Biochemist: The target is a Fur family transcriptional regulator from Thermoanaerobacterium: MIELENASLQNLVDFLKKTGVKITLTRLILLKTFTNNPDVHFDFNSLLSIVRKEDSNYGIATLYRNLDMLIEKNIISVNTIDNVKYYELITPQKGSIHIHLICKHCKNVEEYSGYEIIQFLNLIKDKYGFDINYGSINVYGICKKCREKAKE

The starting minibinder is: SIREELISELESLLADIKAGADIEDLKEELKKIKEKFLPKAKKLLEEEPTDDAQDAVESSKAAGYELDSPNNTFDNIKEFVEDAIRDLKQ

Folding the sequences together gives this model.
């Protein structure tokens, strides 16, 4: 686990250097935050709190700049849920398209990565000739727990 | 340079913050800074890809993100402006 996380971080650092990005301490801290928490959806304030544990002087403008750079390099994605922006690491396990199942009652968010979605996206690509880079799909509904509570 | 120009405008905004200007006026000032510098910096970056132009693009974009934030309180705008100036001077 530690060796895999270090390899993932180093691969991202090497990629950024290759594309001309300067690896500052604040950028390294942010990269480590995402690579150590690959399944977490962060809002801005939670990110700011976490990076400030490593660098208490980590600034708001600096965090916005670093997030924007990581989004432009397709290292992280941003998704808006209920008018709040959430940031997450793009990983090979999640693929290029991220499906979020959002419960309207309890607000729980689950990731869906079923093979069926990949097949559907390939059909769209074939039918419309659309090259899919990355993205996210928000599916709103009622989760199993909330559906079961409604039966009671 | 465009970096020095952006710093100067942000320092003027910081002075208004310290003078106790109204938060809506501060948001409007920050918006004007973004609207002035983002297209200028992007054009300069296309013509001559310098660190000054790149940093001005990044800082101007960050101003837009702060303006769109649901937490753009007086204190957050102040903290953003202080951090943006510090970043640009490095």
């Amino acid at each position: 686990m530690i060796e895999l996380e270090n390899a993932s971080l180093q691969n991202l650092v090497d990629f950024l250097k290759k594309t001309g990005v300067k690896i500052t301490l604040t950028r390294l801290i942010l990269l480590k935050t995402f690579t150590n928490n690959p399944d977490v959806h962060f809002d801005f304030n939670s990110l700011l709190s976490i990076v400030r544990k490593e660098d208490s002087n980590y600034g708001i403008a600096t965090l916005y700049r670093n997030l924007d750079m990581l989004i432009e390099k397709n290292i992280i994605s941003v998704n808006t849920i209920d008018n709040v922006k959430y940031y997450e690491l793009i990983t090979p396990q999640k693929g290029s398209i991220h499906i979020h199942l959002i419960c309207k009652h309890c607000k729980n968010v689950e990731e869906y990565s079923g093979y069926e979605i990949i097949q559907f996206l390939n059909l769209i690509k074939d039918k419309y000739g659309f090259d899919i880079n990355y993205g996210s799909i928000n599916v709103y509904g009622i989760c199993k727990k909330c559906r079961e509570k409604a039966k009671e | 340079s465009i970096r020095e120009e952006l710093i100067s405008e942000l320092e003027s905004l910081l002075a208004d913050i310290k003078a106790g200007a109204d938060i809506e006026d501060l948001k409007e000032e920050l918006k004007k800074i973004k609207e002035k510098f983002l297209p200028k910096a992007k054009k300069l970056l296309e013509e001559e890809p310098t660190d000054d132009a790149q940093d001005a693009v990044e800082s101007s974009k960050a101003a837009g993100y702060e303006l769109d934030s649901p937490n753009n309180t007086f204190d957050n705008i102040k903290e953003f402006v202080e951090d943006a100036i510090r970043d640009l001077k490095q």

Structural biologist: Every structure and binding effect here is computed, not measured.

Biochemist: Would Ser59Ile make the binder better?

Structural biologist: Probably, yes, and this variant becomes the baseline. At this position in binder helix 3, serine and isoleucine both only graze target Arg65, and a few contacts elsewhere drop out, so the contacts don't explain the gain.

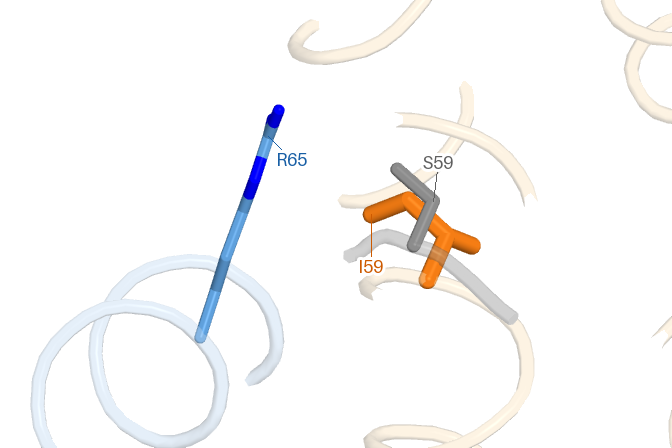
Ser59Ile beside target Arg65, with the old side chain gray, the new one orange and target residues blue. Each close-up shows one of several predicted models, with close polar atoms joined by dashes; the discussion ignores those that don't recur across predictions.

Biochemist: Does Asp55Gln hurt or help binding?

Structural biologist: It is predicted to hurt. Binder Asp55, in helix 3, forms a salt bridge with target Arg65. The variant cannot be placed reliably, but losing the negative charge is a plausible cause.

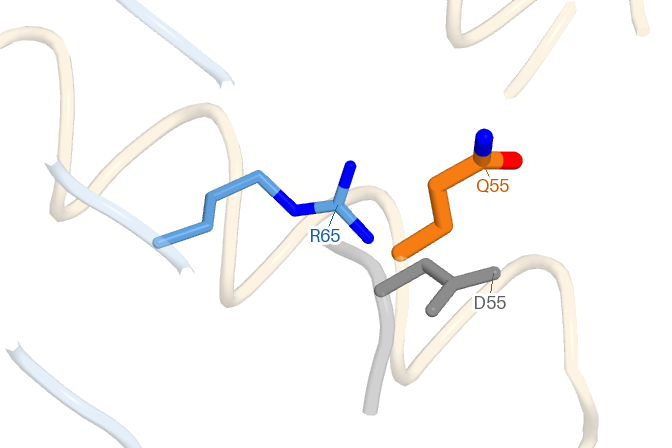
Asp55Gln with target Arg65.

Biochemist: Does the variant with Leu26Ala and Ala62Tyr bind more tightly than the baseline?

Structural biologist: No, less tightly, by prediction. Binder Leu26 in helix 2 has no consistent target contact, while Ala62 in helix 3 brushes target Ala61 and Tyr64. The new arrangement is uncertain. Tyrosine might crowd the interface, or losing leucine might loosen the binder's fold.

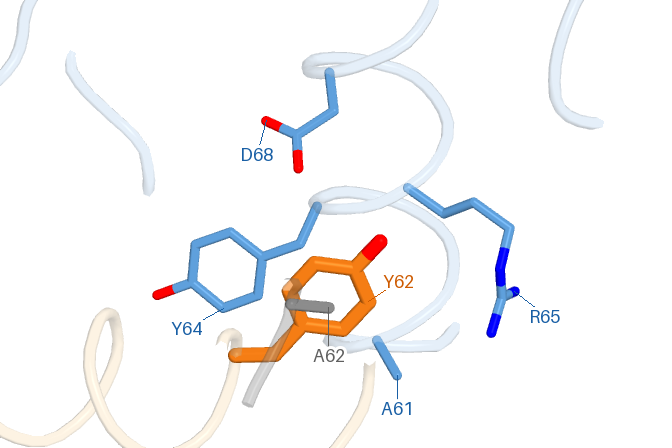
Ala62Tyr with target Ala61, Tyr64, Arg65 and Asp68.

Biochemist: Is binding diminished in the Asp83Leu variant?

Structural biologist: Yes, predicted binding is greatly diminished. Binder Asp83, in helix 4, rests against target Gly59 and Ala61 and hydrogen-bonds to the target backbone at Ile60, Ala61 and Thr62, plus the Thr62 side chain. No dependable structure emerges with leucine, whose hydrocarbon side chain cannot make those bonds.

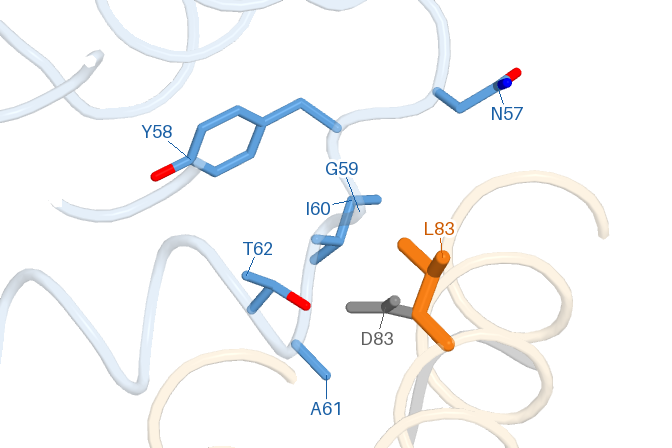
Asp83Leu overlaid on the earlier design's pose, with target Gly59, Ile60, Ala61 and Thr62.

Biochemist: What's the likely effect of Glu58Leu with Lys61Arg?

Structural biologist: Likely a loss in binding. In helix 3, binder Glu58 lies against target Arg65 and pairs with its charge, while binder Lys61 pairs with target Asp68. The variant's placement is unclear. Leucine removes a charge whereas arginine keeps one, making Glu58Leu the likelier culprit, though their effects aren't separated.

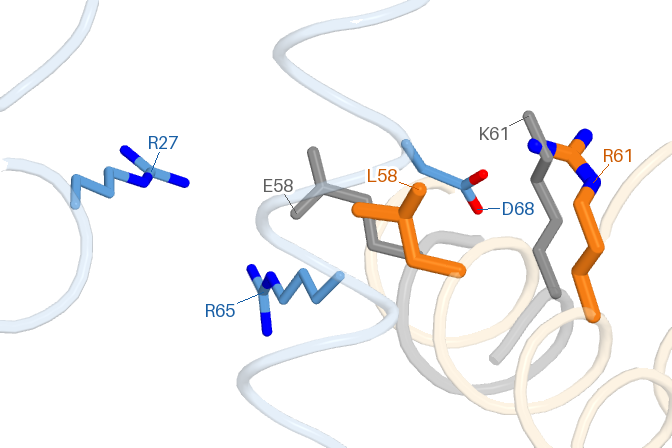
Glu58Leu and Lys61Arg with target Arg27, Arg65 and Asp68.

Biochemist: Would Glu79Ile improve the binder?

Structural biologist: Probably not; it looks far worse. Binder Glu79, in helix 4, makes a salt bridge with target Arg52. The new contacts are unresolved, but isoleucine cannot supply that pairing, which suggests the charge matters.

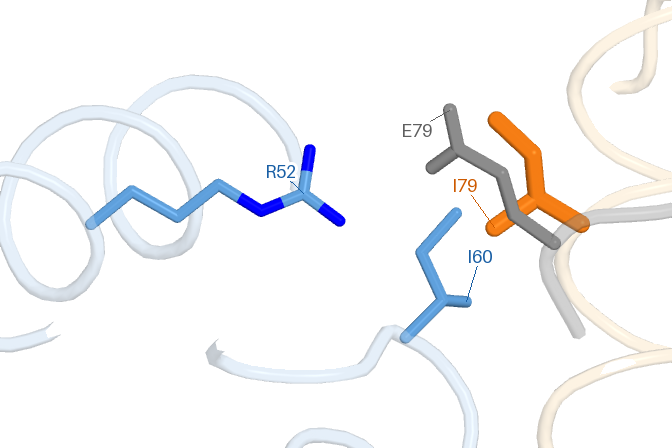
Glu79Ile with target Arg52 and Ile60.

Biochemist: Tell me whether Phe80Ile hurts or helps binding.

Structural biologist: It hurts badly in the prediction. Binder Phe80, in helix 4, nestles against target Ile60, Ala61 and Tyr64. The variant has no trustworthy placement. Since isoleucine is also hydrophobic, this patch probably needs the ring's reach or flat shape.

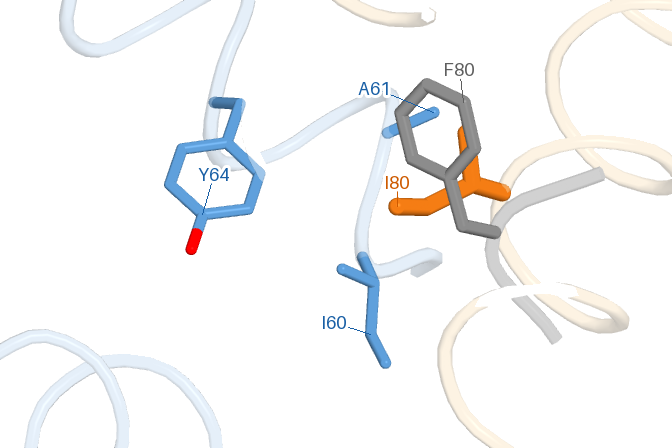
Phe80Ile with target Ile60, Ala61 and Tyr64.

Biochemist: Does the Asp87Gln variant bind more tightly than the baseline?

Structural biologist: Yes, more tightly as modelled, so it joins Ser59Ile in the baseline. Binder Asp87, in helix 4, has a salt bridge to target Arg65. Glutamine instead hydrogen-bonds to both target Thr62 and Arg65, and binder Glu79 regains contact with target Ile60. The longer, neutral side chain may fit between its partners better.

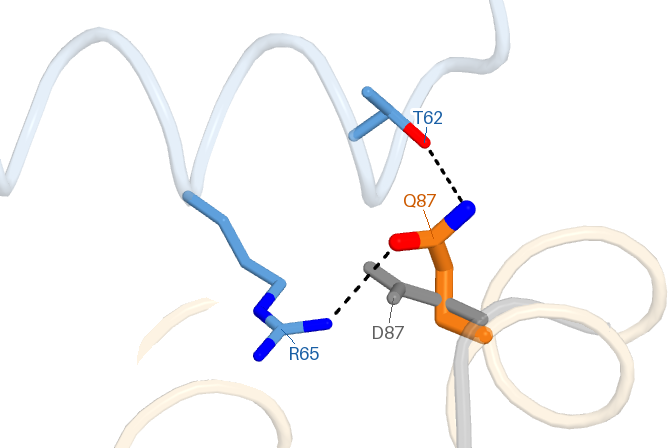
Asp87Gln with target Thr62 and Arg65.

Biochemist: Is binding diminished with Tyr65Glu and Glu66Phe together?

Structural biologist: No; it is predicted to be enhanced, and both helix 3 replacements enter the baseline. Binder Tyr65 leans on target Tyr64 and Asp68, hydrogen-bonding to the latter. Glutamate keeps the Tyr64 contact and forms a salt bridge with target Lys85, though it sits near Asp68's like charge.

Binder Glu66 only skims target Ile60 and Tyr64, whereas phenylalanine packs against both. Elsewhere, binder Asp51 and Glu58 regain salt bridges to target Lys22 and Arg27, while binder Lys61 loses its bridge to target Asp68. Covering the hydrophobic patch may help, but neither replacement can take sole credit.

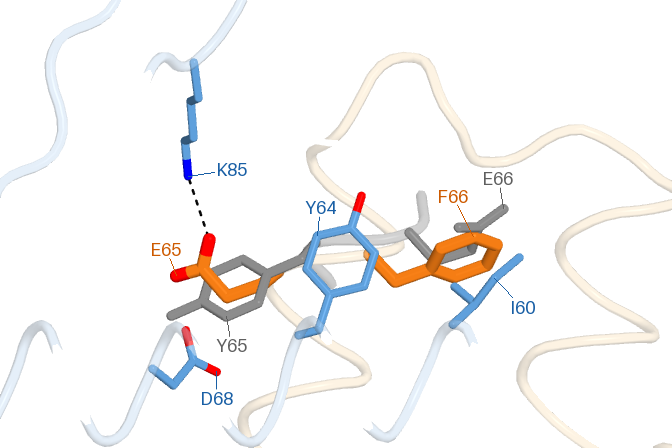
Tyr65Glu and Glu66Phe with target Ile60, Tyr64, Asp68 and Lys85.

Biochemist: What's the likely effect of Ser69Met with Gln87Glu?

Structural biologist: Likely a large loss in binding. Binder Ser69, in a loop, hydrogen-bonds to target Tyr64; methionine trades that for packing against target Phe44 and Tyr64. Binder Glu87 keeps glutamine's bond to target Thr62 and makes a salt bridge with Arg65. Meanwhile, binder Asn71 loses its hydrogen bond to target Tyr64, and binder Asp51 its bridge to target Lys22. The loop's lost bonds, the added charge or both could be responsible.

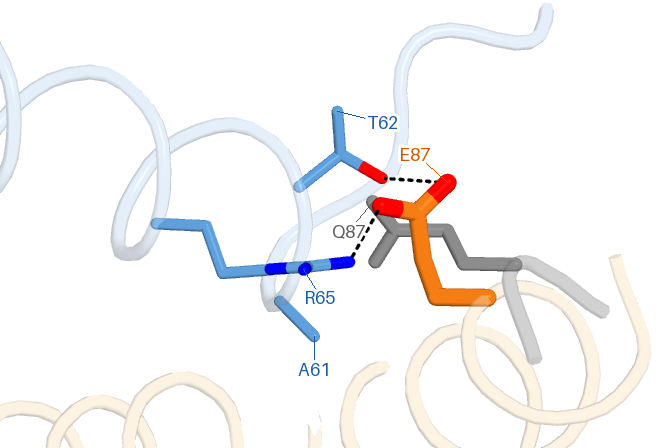
Gln87Glu with target Ala61, Thr62 and Arg65.

Biochemist: Would Glu65His with Arg86Lys make the binder better?

Structural biologist: Probably not; it looks about unchanged, so the baseline stays. Histidine still touches target Tyr64 and gives up the bridge to target Lys85, but replaces the like-charge encounter with target Asp68 with a hydrogen bond. In helix 4, binder Arg86 grazes target Asn57, and lysine makes no lasting contact. Gains and losses may cancel.

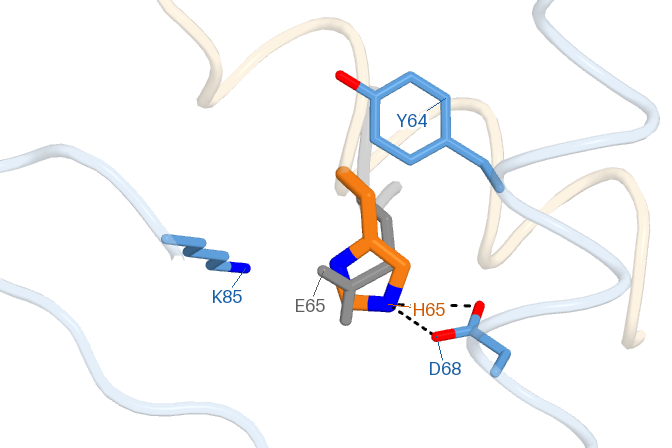
Glu65His with target Tyr64, Asp68 and Lys85.

Biochemist: Does Asp83Glu hurt or help?

Structural biologist: It is expected to hurt binding severely. Yet glutamate keeps aspartate's hydrogen bonds to target Ile60, Ala61 and Thr62. The losses lie elsewhere: binder Asp51 and Asn71 lose their bonds to target Lys22 and Tyr64, respectively. Perhaps accommodating the longer side chain shifts the rest of the binder.

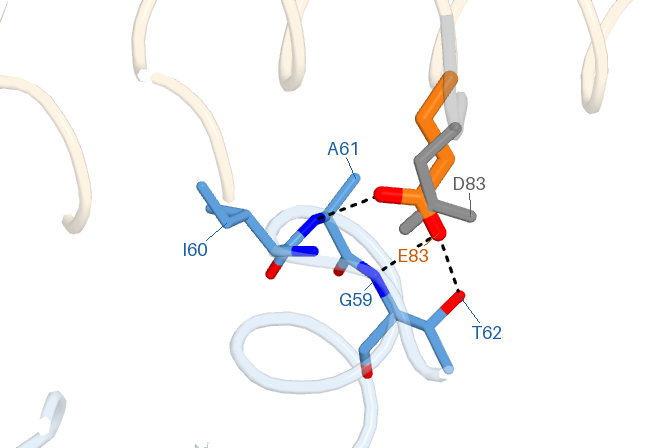
Asp83Glu with target Gly59, Ile60, Ala61 and Thr62.

Biochemist: Does the Asn71Ile variant bind more tightly than the baseline?

Structural biologist: No, less tightly, as computed. In the binder's loop, Asn71 hydrogen-bonds to target Asn45 and Tyr64. Isoleucine instead touches target Phe44, and the binder's salt bridges to target Lys22 and Arg27 disappear. Hydrophobic contact apparently doesn't repay the lost polar bonds.

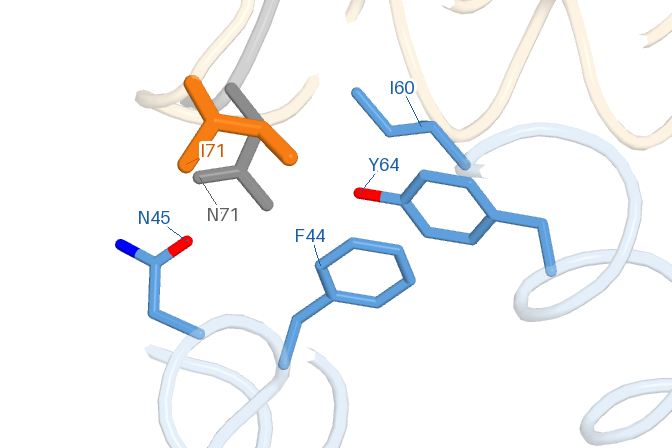
Asn71Ile with target Phe44, Asn45, Ile60 and Tyr64.

Biochemist: Is binding diminished with Asp83Val?

Structural biologist: Yes, sharply, according to the prediction, and no reliable complex emerges. Valine's side chain cannot hydrogen-bond to the target backbone. Taken with leucine and glutamate, it suggests that this site needs both aspartate's polarity and its short length.

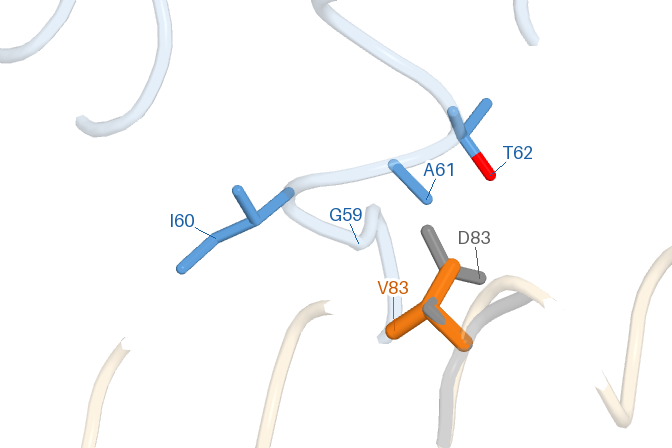
Asp83Val overlaid on the earlier design's pose, with target Gly59, Ile60, Ala61 and Thr62.

Biochemist: What's the likely effect of Asp55His?

Structural biologist: Likely a loss in binding. The salt bridge to target Arg65 gives way to a glancing touch, and binder Glu58 loses its bridge to target Arg27. Like the glutamine variant, this points to a need for negative charge here.

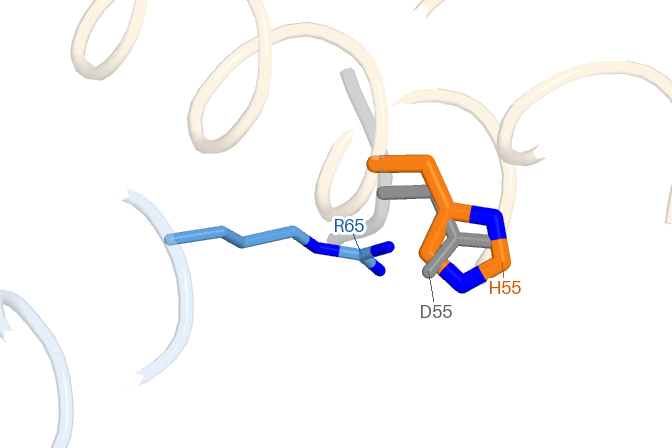
Asp55His with target Arg65.

Biochemist: Would Ile59Ala make the binder better?

Structural biologist: Probably not; it looks worse. Isoleucine's faint contact with target Arg65 vanishes, as does binder Gln87's hydrogen bond to that arginine. Since isoleucine outperforms both serine and alanine, its bulk may support neighbouring side chains, though the evidence is indirect.

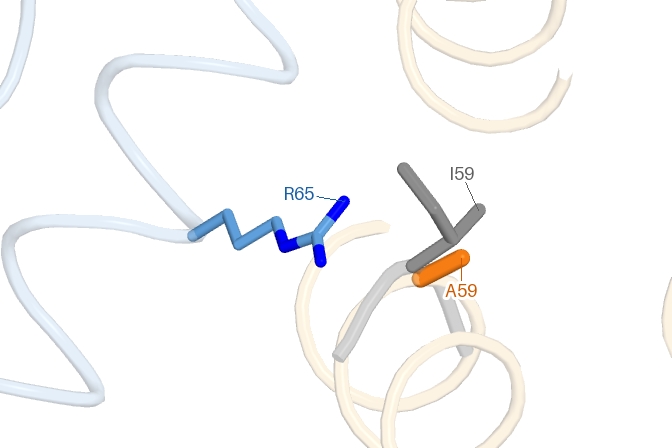
Ile59Ala with target Arg65.

Biochemist: Say whether Glu58Phe hurts or helps binding.

Structural biologist: It hurts greatly, as modelled. Phenylalanine still lies against target Arg65 but forfeits the salt bridges to both target Arg27 and Arg65. Packing alone seems a poor substitute for charge, consistent with the variant containing Glu58Leu.

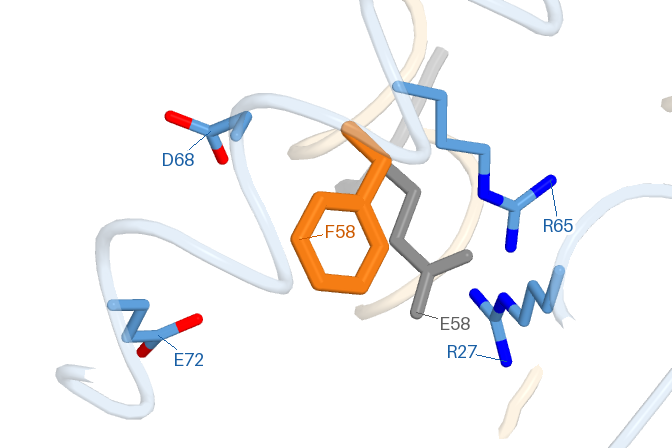
Glu58Phe with target Arg27, Arg65, Asp68 and Glu72.

Biochemist: Which design comes out best overall?

Structural biologist: The one carrying Ser59Ile, Tyr65Glu, Glu66Phe and Asp87Gln. Its interface is confidently modelled, and it is predicted to bind far better than the start: SIREELISELESLLADIKAGADIEDLKEELKKIKEKFLPKAKKLLEEEPTDDAQDAVEISKAAGEFLDSPNNTFDNIKEFVEDAIRQLKQ

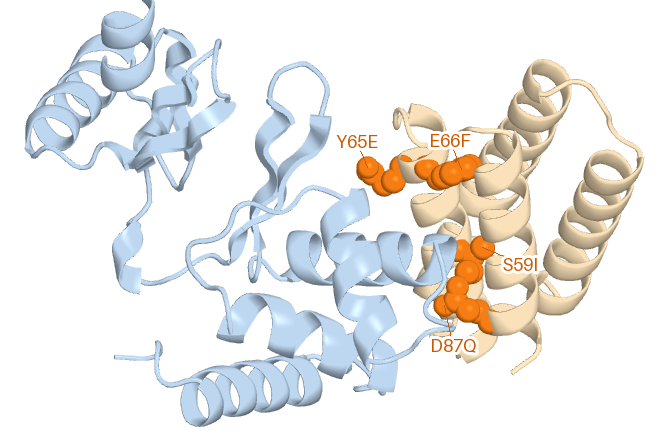
The final complex, with the target pale blue, the binder pale orange and side chains that differ from the start as orange spheres.

Biochemist: So what does this target want from a binder?

Structural biologist: The predictions favor a hydrophobic centre ringed by well-fitted polar groups, mostly on binder helices 3 and 4. Aromatic rings at binder position 80 and probably 66 cover the patch formed by target Ile60, Ala61 and Tyr64. Beside it, binder Asp83 grips the target backbone. Acids at binder positions 55, 58 and 79 meet target Arg65, Arg27 and Arg52.

They also favor the binder's bulky Ile59, neutral Gln87 and hydrogen-bonding Asn71, perhaps with Ser69, while position 65 appears more tolerant. They argue against stripping the charge from those key acids, lengthening Asp83, trading Phe80's ring for a smaller branched side chain, or exchanging the loop's hydrogen bonds for hydrophobic contact.